# Minibinder substitutions against an Ig-like domain of human sialoadhesin

The site on the Ig-like C2-type domain of human sialoadhesin posed a mixed chemical problem. Its β-strands and an adjoining loop presented nonpolar side chains among charged groups and exposed backbone. A helical binder had to cover the greasy surface while satisfying the polar groups it shielded from water.

Target sequence: PRVPTIASPVELLEGTEVDFNCSTPYVCLQEQVRLQWQGQDPARSVTFNSQKFEPTGVGHLETLHMAMSWQDHGRILRCQLSVANHRAQSEIHLQ

Starting minibinder, 82 residues: SDMLEQTLEIYFQAIQRAERAGDPREVRRLYRELIRTLKRLLREYKNDPVMQRRLKLAMRLAKTLMKKSLERIAEAEAAANN

The two are predicted to dock like this:
């Protein structure tokens, strides 16, 4: 299965709040889709799901909103996609 | 997913429906209700510093998203009227 797409900001500045977006382009109504961020510090972050409506179907978006800290240097963020019996993931490495 | 994130998901799903309907009064009402709920939770969790940080983060996020959502609706209405 295809891996989820991560969109991250170009600059990750300490002391700022940023969004990391994880998405899949579309899903049939019969399939349960779960996107889940992992690796973040839960004390400085929140996640939430949203949907994107396209002519080809409904896309799923999971946003990780976090306050950037020096502690994120070298942190690996992963977005896991679960669809039926299949799992896939993408990751980014923070500086 | 914890209680804060579940709360955000409930409100953002409702807000998305209002945005699709092009209903800026309902969008504004839902964001105001979310902010009110976050303020109540700040009082409830006053002795939990981690939750305090997360609630303040969520509060700033909600205010930012509200501004952007209402701007998008206004822009779409202006374009449709031309």
């Amino acid at each position: 299965p295809r891996v989820p797409t991560i969109a991250s900001p170009v600059e990750l500045l300490e002391g700022t709040e940023v969004d990391f977006n994880c998405s899949t382009p579309y899903v049939c109504l019969q399939e349960q889709v779960r996107l889940q961020w992992q690796g973040q510090d839960p004390a400085r972050s929140v996640t939430f799901n949203s949907q994107k409506f396209e002519p080809t179907g409904v896309g799923h978006l999971e946003t990780l909103h976090m306050a950037m800290s020096w502690q994120d240097h070298g942190r690996i963020l992963r977005c896991q996609l679960s669809v039926a019996n299949h799992r896939a993931q993408s990751e980014i490495h923070l500086q | 997913s914890d209680m804060l994130e579940q709360t955000l998901e409930i409100y953002f799903q409702a807000i998305q429906r209002a945005e699709r309907a092009g209903d800026p009064r309902e969008v504004r009402r839902l964001y105001r209700e979310l902010i009110r709920t976050l303020k109540r939770l700040l009082r409830e969790y006053k002795n939990d510093p981690v939750m305090q940080r997360r609630l303040k983060l969520a509060m700033r996020l909600a205010k930012t998203l509200m501004k952007k959502s209402l701007e998008r609706i206004a822009e779409a209405e202006a374009a449709a009227n031309n």

The binder met the target with helices 1 and 3. Each step was compared with the parent sequence, meaning the best design up to that point. All structures and outcomes were computed, and none was confirmed by experiment.

## 1. p.Lys39Arg

With p.Lys39Arg in helix 2, predicted binding was essentially unchanged, and the parent sequence was kept. Neither side chain made a lasting contact with the target, and both were positively charged, which probably explained the tolerance.

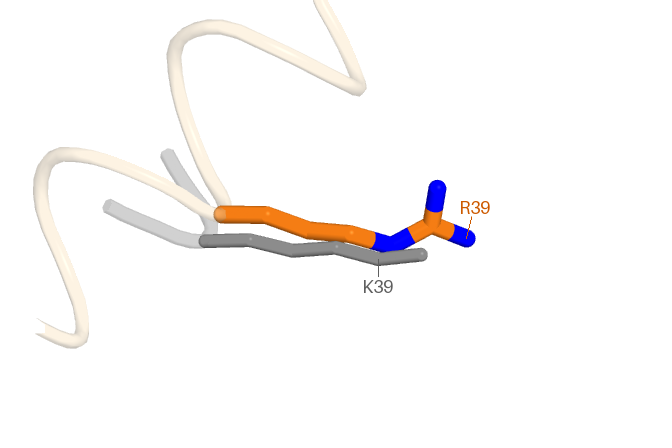
The binder's p.Lys39Arg is shown with the old side chain gray and the new one orange; target residues, blue in close-ups, were too distant to draw. Here and below, any dashes link polar atoms that lie close in one sampled model; the discussion ignores those that don't recur across predictions.

## 2. p.Phe12Val and p.Arg54His

The variant combining p.Phe12Val in helix 1 with p.Arg54His in helix 3 scored far below the parent sequence and was dropped. Val12 still met target Phe48, though with a smaller side chain. Arg54 had hydrogen-bonded to the backbone of target Pro42 and Ser45 and rested against Pro42 and Ala43, whereas the shorter histidine kept only the bond to Pro42. Binder Leu4, Glu5 and Val50 also lost contacts. Either substitution could have caused the decline.

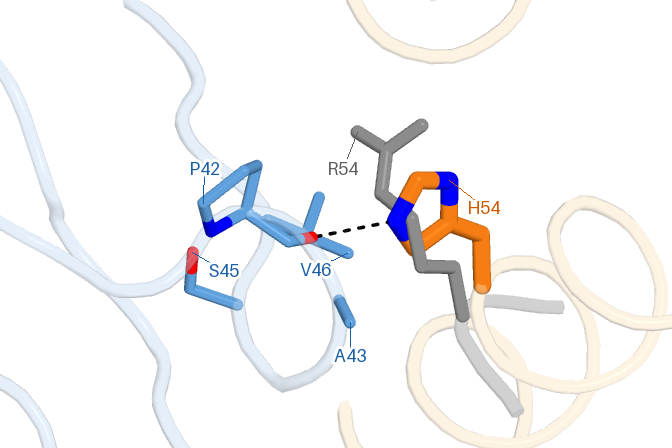
The binder's p.Arg54His is shown with target Pro42, Ala43, Ser45 and Val46.

## 3. p.Gln16Ser and p.Leu57Phe

Together, p.Gln16Ser in helix 1 and p.Leu57Phe in helix 3 greatly reduced predicted binding, and neither was kept. Gln16 had hydrogen-bonded to the backbone of target Gln51, while Leu57 had nestled among target Glu17, Ser45 and His65. The variant could not be placed reliably on the target. Serine may have been too short, or phenylalanine too bulky.

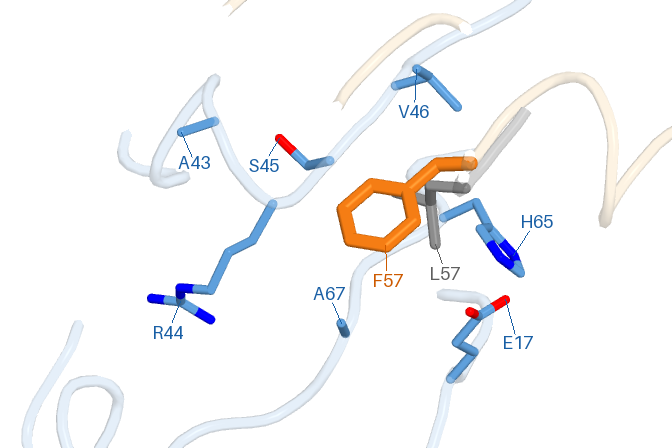
The binder's p.Leu57Phe is shown among target residues including Glu17, Ser45 and His65.

## 4. p.Leu57Lys

The p.Leu57Lys variant was predicted to bind much more weakly and was set aside. No dependable bound arrangement emerged. Although lysine might have paired with target Glu17, the result suggested that the space beside target Ser45 and His65 suited a branched hydrocarbon better than a flexible, charged chain.

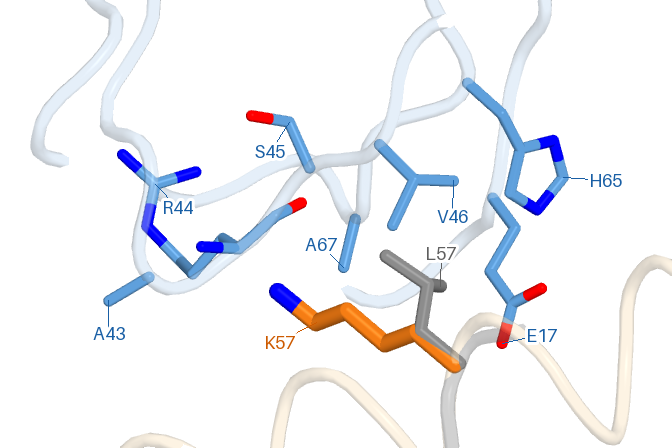
The p.Leu57Lys variant is laid onto the parent's pose near target Glu17, Arg44, Ser45 and His65.

## 5. p.Arg53Lys

The helix 3 substitution p.Arg53Lys scored about level with the parent sequence and was not adopted. Arginine had only grazed target Ala43, and lysine brushed Ala43 and Arg44. This peripheral position seemed to accept either basic side chain.

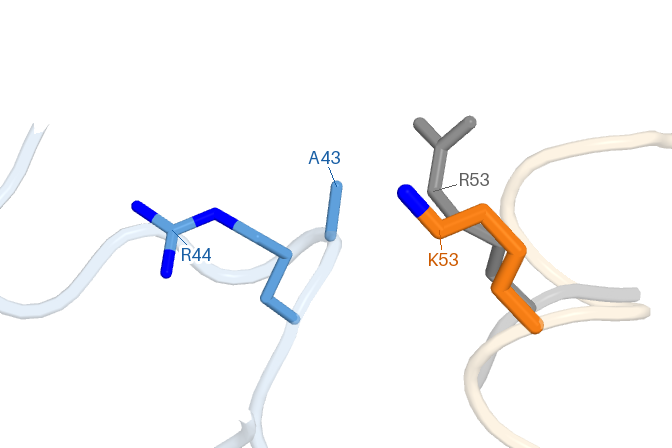
The binder's p.Arg53Lys is shown beside target Ala43 and Arg44.

## 6. p.Arg20Lys

Predicted binding stayed about the same after p.Arg20Lys in helix 1, so arginine remained. Arg20 had leaned against target Phe53, while lysine found no regular partner. That contact apparently contributed little.

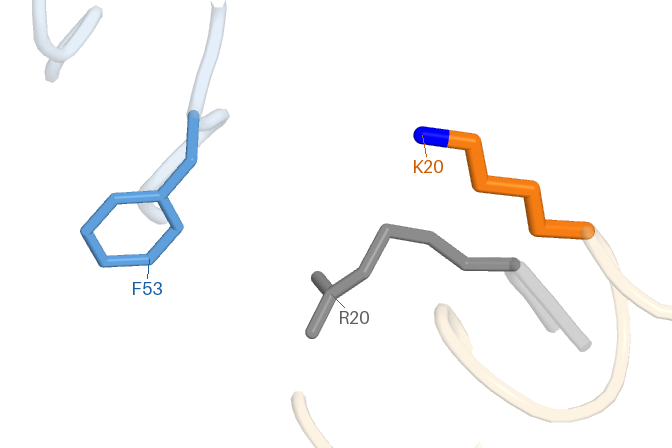
The binder's p.Arg20Lys is shown beside target Phe53.

## 7. p.Arg54Val and p.Leu61Asn

Pairing p.Arg54Val with p.Leu61Asn, both in helix 3, sharply reduced predicted binding, and the parent sequence stood. The variant's position on the target was uncertain. Valine could not supply arginine's side-chain hydrogen bonds, and asparagine put a polar amide where Leu61 had covered target Phe48 and His65. Both were plausible costs, and this step did not separate them.

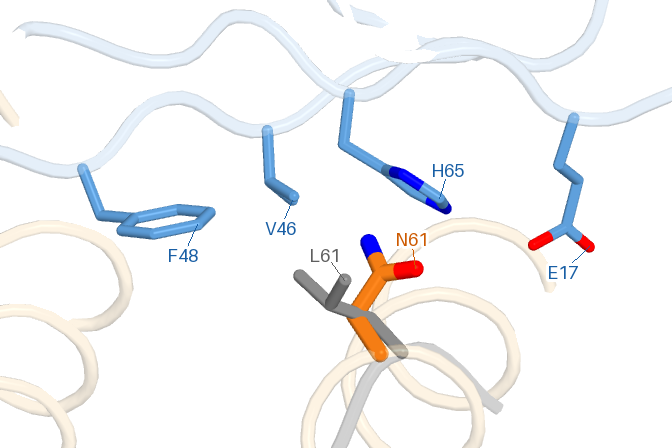
The binder's p.Leu61Asn is laid onto the parent's pose with target Glu17, Val46, Phe48 and His65.

## 8. p.Arg20Leu and p.Leu61Gln

With p.Arg20Leu and p.Leu61Gln, the design scored far below the parent sequence and was discarded. Leu20 preserved the contact with target Phe53. Gln61 stayed against target Phe48 and His65 and added hydrogen bonds to Asp19 and His65.

Those bonds may not have repaid the cost of stripping water from an amide beside an aromatic ring. The tolerance of position 20 in step 6 made Gln61 the likelier cause, although neither substitution was tested alone.

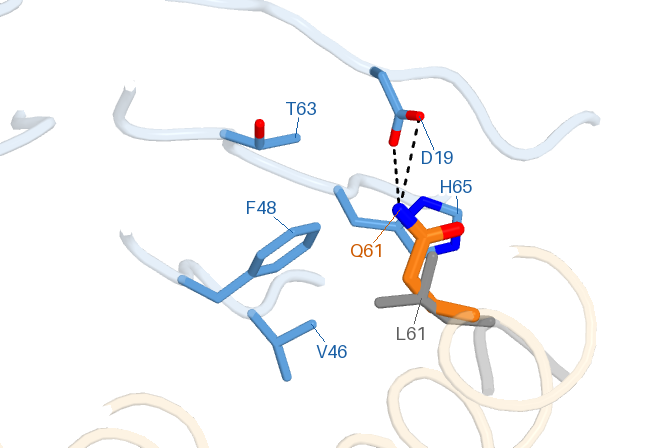
The binder's p.Leu61Gln is shown with target residues including Asp19, Phe48 and His65.

## 9. p.Leu57Ser

On its own, p.Leu57Ser greatly reduced predicted binding, and leucine was retained. No trustworthy complex was obtained. A small hydroxyl side chain probably left the space among target Glu17, Ser45 and His65 underfilled. Together with the lysine result, this pointed to a need for leucine's nonpolar bulk.

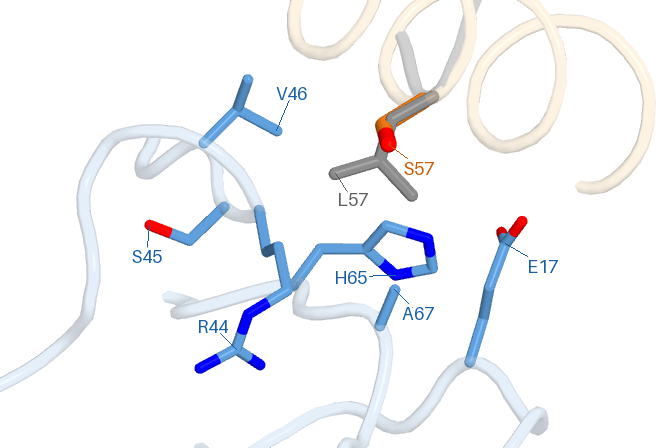
The p.Leu57Ser variant is laid onto the parent's pose near target Glu17, Ser45 and His65.

## 10. p.Glu5Leu

The helix 1 substitution p.Glu5Leu left predicted binding about unchanged and was not carried forward. Glu5 had lain against target Thr47 and hydrogen-bonded to its backbone and side chain. Leucine settled on target Val46 instead, and binder Leu4 lost its own contact there. The new nonpolar contact may have offset the losses.

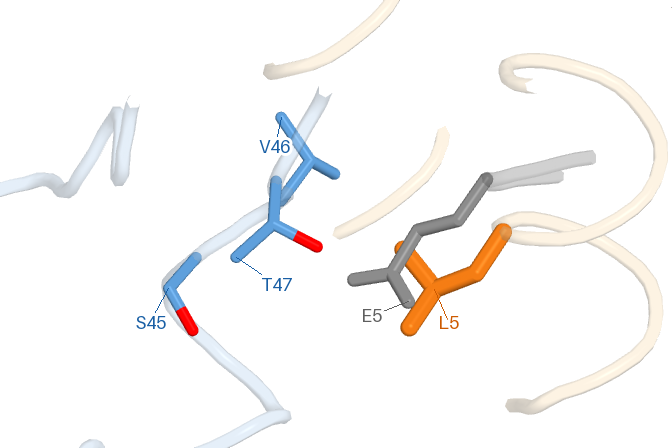
The binder's p.Glu5Leu is shown with target Ser45, Val46 and Thr47.

## 11. p.Glu5Asn and p.Asn82His

The variant carrying p.Glu5Asn and the C-terminal p.Asn82His was predicted to bind more tightly and became the parent sequence. Asn5 kept glutamate's contacts with target Thr47, hydrogen bonds included, and also touched Val46. Binder Gln13 gained a hydrogen bond to target Asn49.

An amide can both donate and accept hydrogen bonds, which may have suited this strand better than a carboxylate. Position 82 had no persistent target contact before or after, so Asn5 was the likelier contributor, though no variant isolated it.

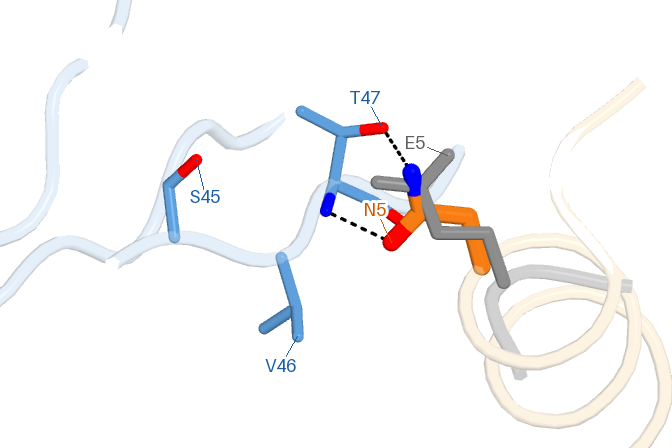
The binder's p.Glu5Asn is shown with target Ser45, Val46 and Thr47.

## 12. p.Asn5Leu and p.Leu61Phe

Combining p.Asn5Leu with p.Leu61Phe gave a design that scored far below the new parent sequence and was dropped. Leu5 still touched target Val46 and Thr47 but lacked asparagine's hydrogen bonds, while Phe61 remained against target Phe48 and His65. Binder Leu4 came away from target Val46, and binder Glu9 and Gln13 lost contacts with target Asn49. The larger ring may have disturbed the fit, but its effect could not be separated from the loss of Asn5.

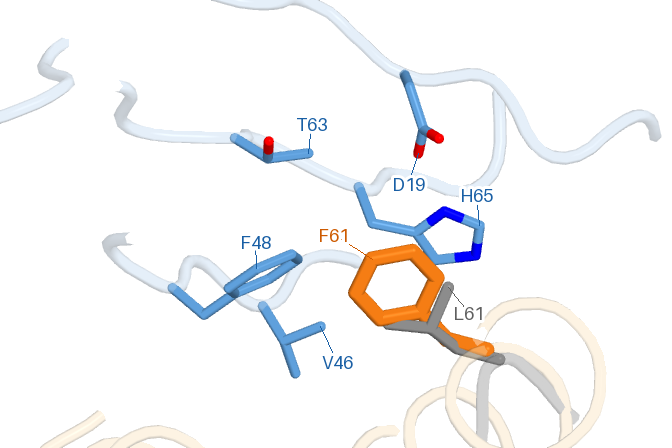
The binder's p.Leu61Phe is shown with target residues including Val46, Phe48 and His65.

## 13. p.Arg54Met

Predicted binding fell steeply with p.Arg54Met alone, so arginine stayed. The variant gave no reliable binding geometry. Methionine was long and flexible but lacked the guanidinium group that could donate hydrogen bonds to the backbone of target Pro42 and Ser45. Length alone appeared insufficient at this position.

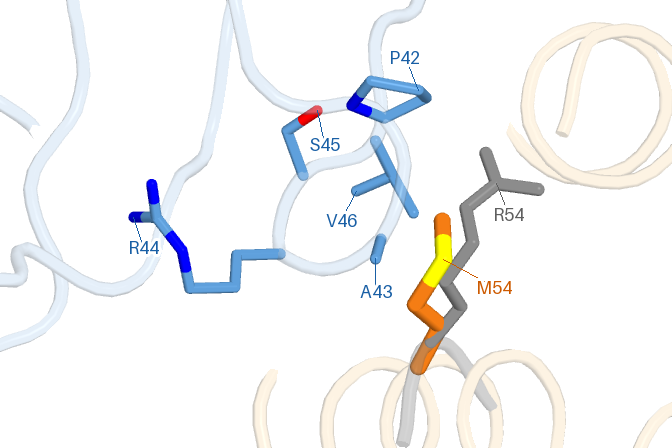
The p.Arg54Met variant is laid onto the parent's pose near target Pro42, Ala43 and Ser45.

## 14. p.Leu4Ser

With p.Leu4Ser near the start of helix 1, the binder was predicted to bind much more weakly, and the substitution was rejected. Leucine had covered target Val46, whereas serine made no sustained contact. Binder Gln13 lost its bond to target Asn49, although binder Arg54 gained contact with target Pro42. Uncovering the nonpolar valine was a likely cost.

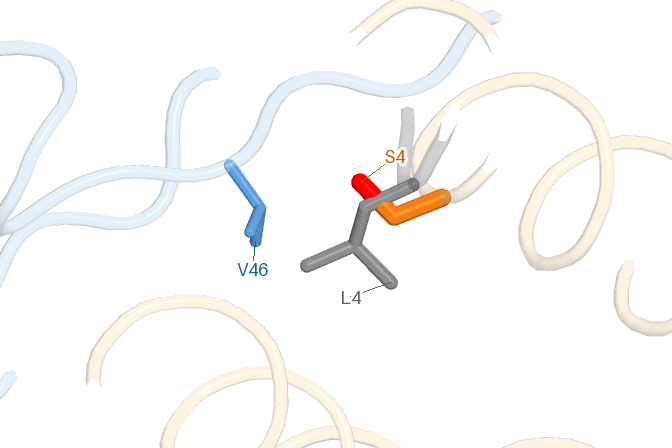
The binder's p.Leu4Ser is shown beside target Val46.

## 15. p.Leu8Met

One turn further along helix 1, p.Leu8Met scored below the parent sequence and was not kept. Methionine preserved leucine's contact with target Val46 and also reached Phe48, while binder Gln16 gained packing and a hydrogen bond with target Ser50. However, binder Leu4 lost target Val46, and binder Gln13 lost its bond to target Asn49. The longer chain may have shifted how the helix sat.

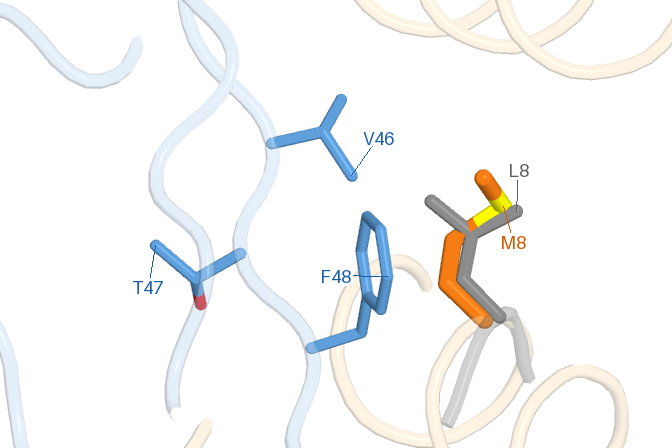
The binder's p.Leu8Met is shown with target Val46, Thr47 and Phe48.

## 16. p.Asn5His and p.Arg54Trp

Introducing p.Asn5His and p.Arg54Trp greatly reduced predicted binding, leaving the parent sequence in place. The modelled complex was too uncertain to assign contacts. Both substitutions put rings where side chains had bonded to the target backbone, Asn5 at target Thr47 and Arg54 at target Pro42 and Ser45. The rings may have been unable to reproduce that geometry.

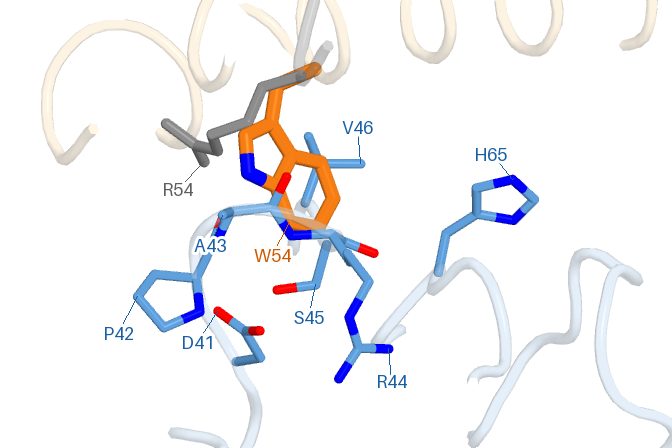
The binder's p.Arg54Trp is laid onto the parent's pose near target Pro42, Ala43, Arg44 and Ser45.

## 17. p.Asn5Ile and p.Arg54Trp

The pair p.Asn5Ile and p.Arg54Trp scored far below the parent sequence and was discarded. Again, no convincing placement was found. Isoleucine's side chain could not hydrogen-bond to target Thr47. Tryptophan was common to this step and the previous one, which fitted a need for Arg54, but position 5 could have contributed both times.

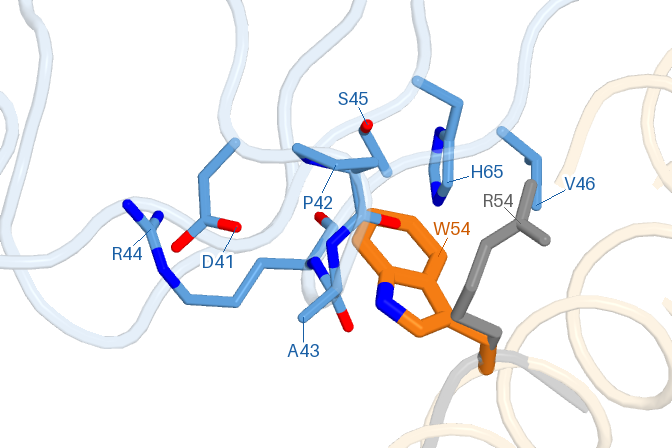
This variant's p.Arg54Trp is overlaid on the parent's pose near target Asp41, Pro42, Ala43 and Ser45.

## 18. p.Leu65Ile

Predicted binding improved with p.Leu65Ile in helix 3, and the substitution was kept. Binder Leu65 had made no consistent contact, while isoleucine lightly touched target Phe48. Binder Glu9 gained a hydrogen bond to the backbone of target Asn49, and binder Gln13 lost its bond to that residue's side chain. Branching nearer the backbone may have adjusted the helix packing, but these small contact changes did not clearly explain the gain.

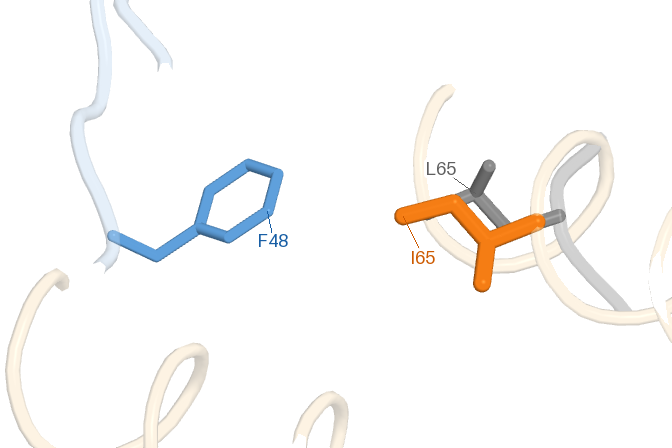
The binder's p.Leu65Ile is shown beside target Phe48.

## The final design and the target's preferences

The best design came from step 18 and carried p.Glu5Asn, p.Leu65Ile and p.Asn82His. It scored far above the starting design, and its interface was predicted with confidence.

Final sequence: SDMLNQTLEIYFQAIQRAERAGDPREVRRLYRELIRTLKRLLREYKNDPVMQRRLKLAMRLAKTIMKKSLERIAEAEAAANH

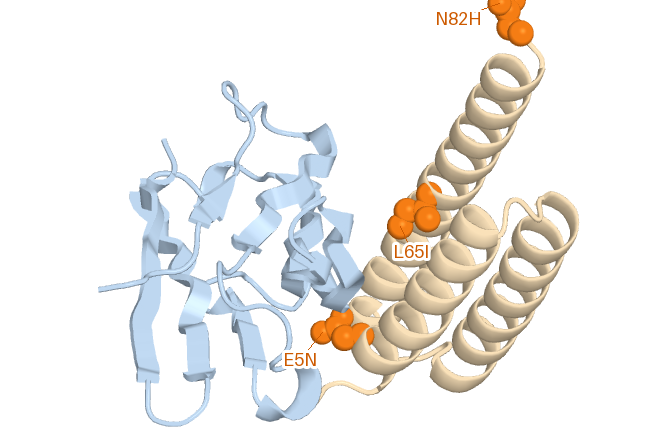
The final complex is shown with the target pale blue, the binder pale orange and the side chains that differ from the start as orange spheres.

The predictions favored a closely fitted nonpolar center, with binder Leu4 and Leu8 on target Val46, binder Phe12 and Leu61 on target Phe48, and binder Leu57 and Leu61 against target His65. At the margin, binder position 65 did better with isoleucine than with leucine.

Around that center, they favored polar side chains that reached the target backbone, above all Arg54 at target Pro42 and Ser45, and probably Asn5 at target Thr47. In the final model, binder Glu9 and Gln13 also bonded to the backbone of target Asn49, binder Gln16 bonded to that of target Gln51, and binder Arg60 formed a salt bridge with target Glu17. None of these last positions was varied alone. Binder positions 20, 39 and 53 tolerated exchanges between lysine and arginine.

The predictions disfavored replacing Arg54, putting serine at position 4 or methionine at position 8, and making position 57 small or charged. On evidence from paired substitutions only, they also argued against valine at position 12, phenylalanine at 57 or 61, and an amide at 61, even one that added hydrogen bonds.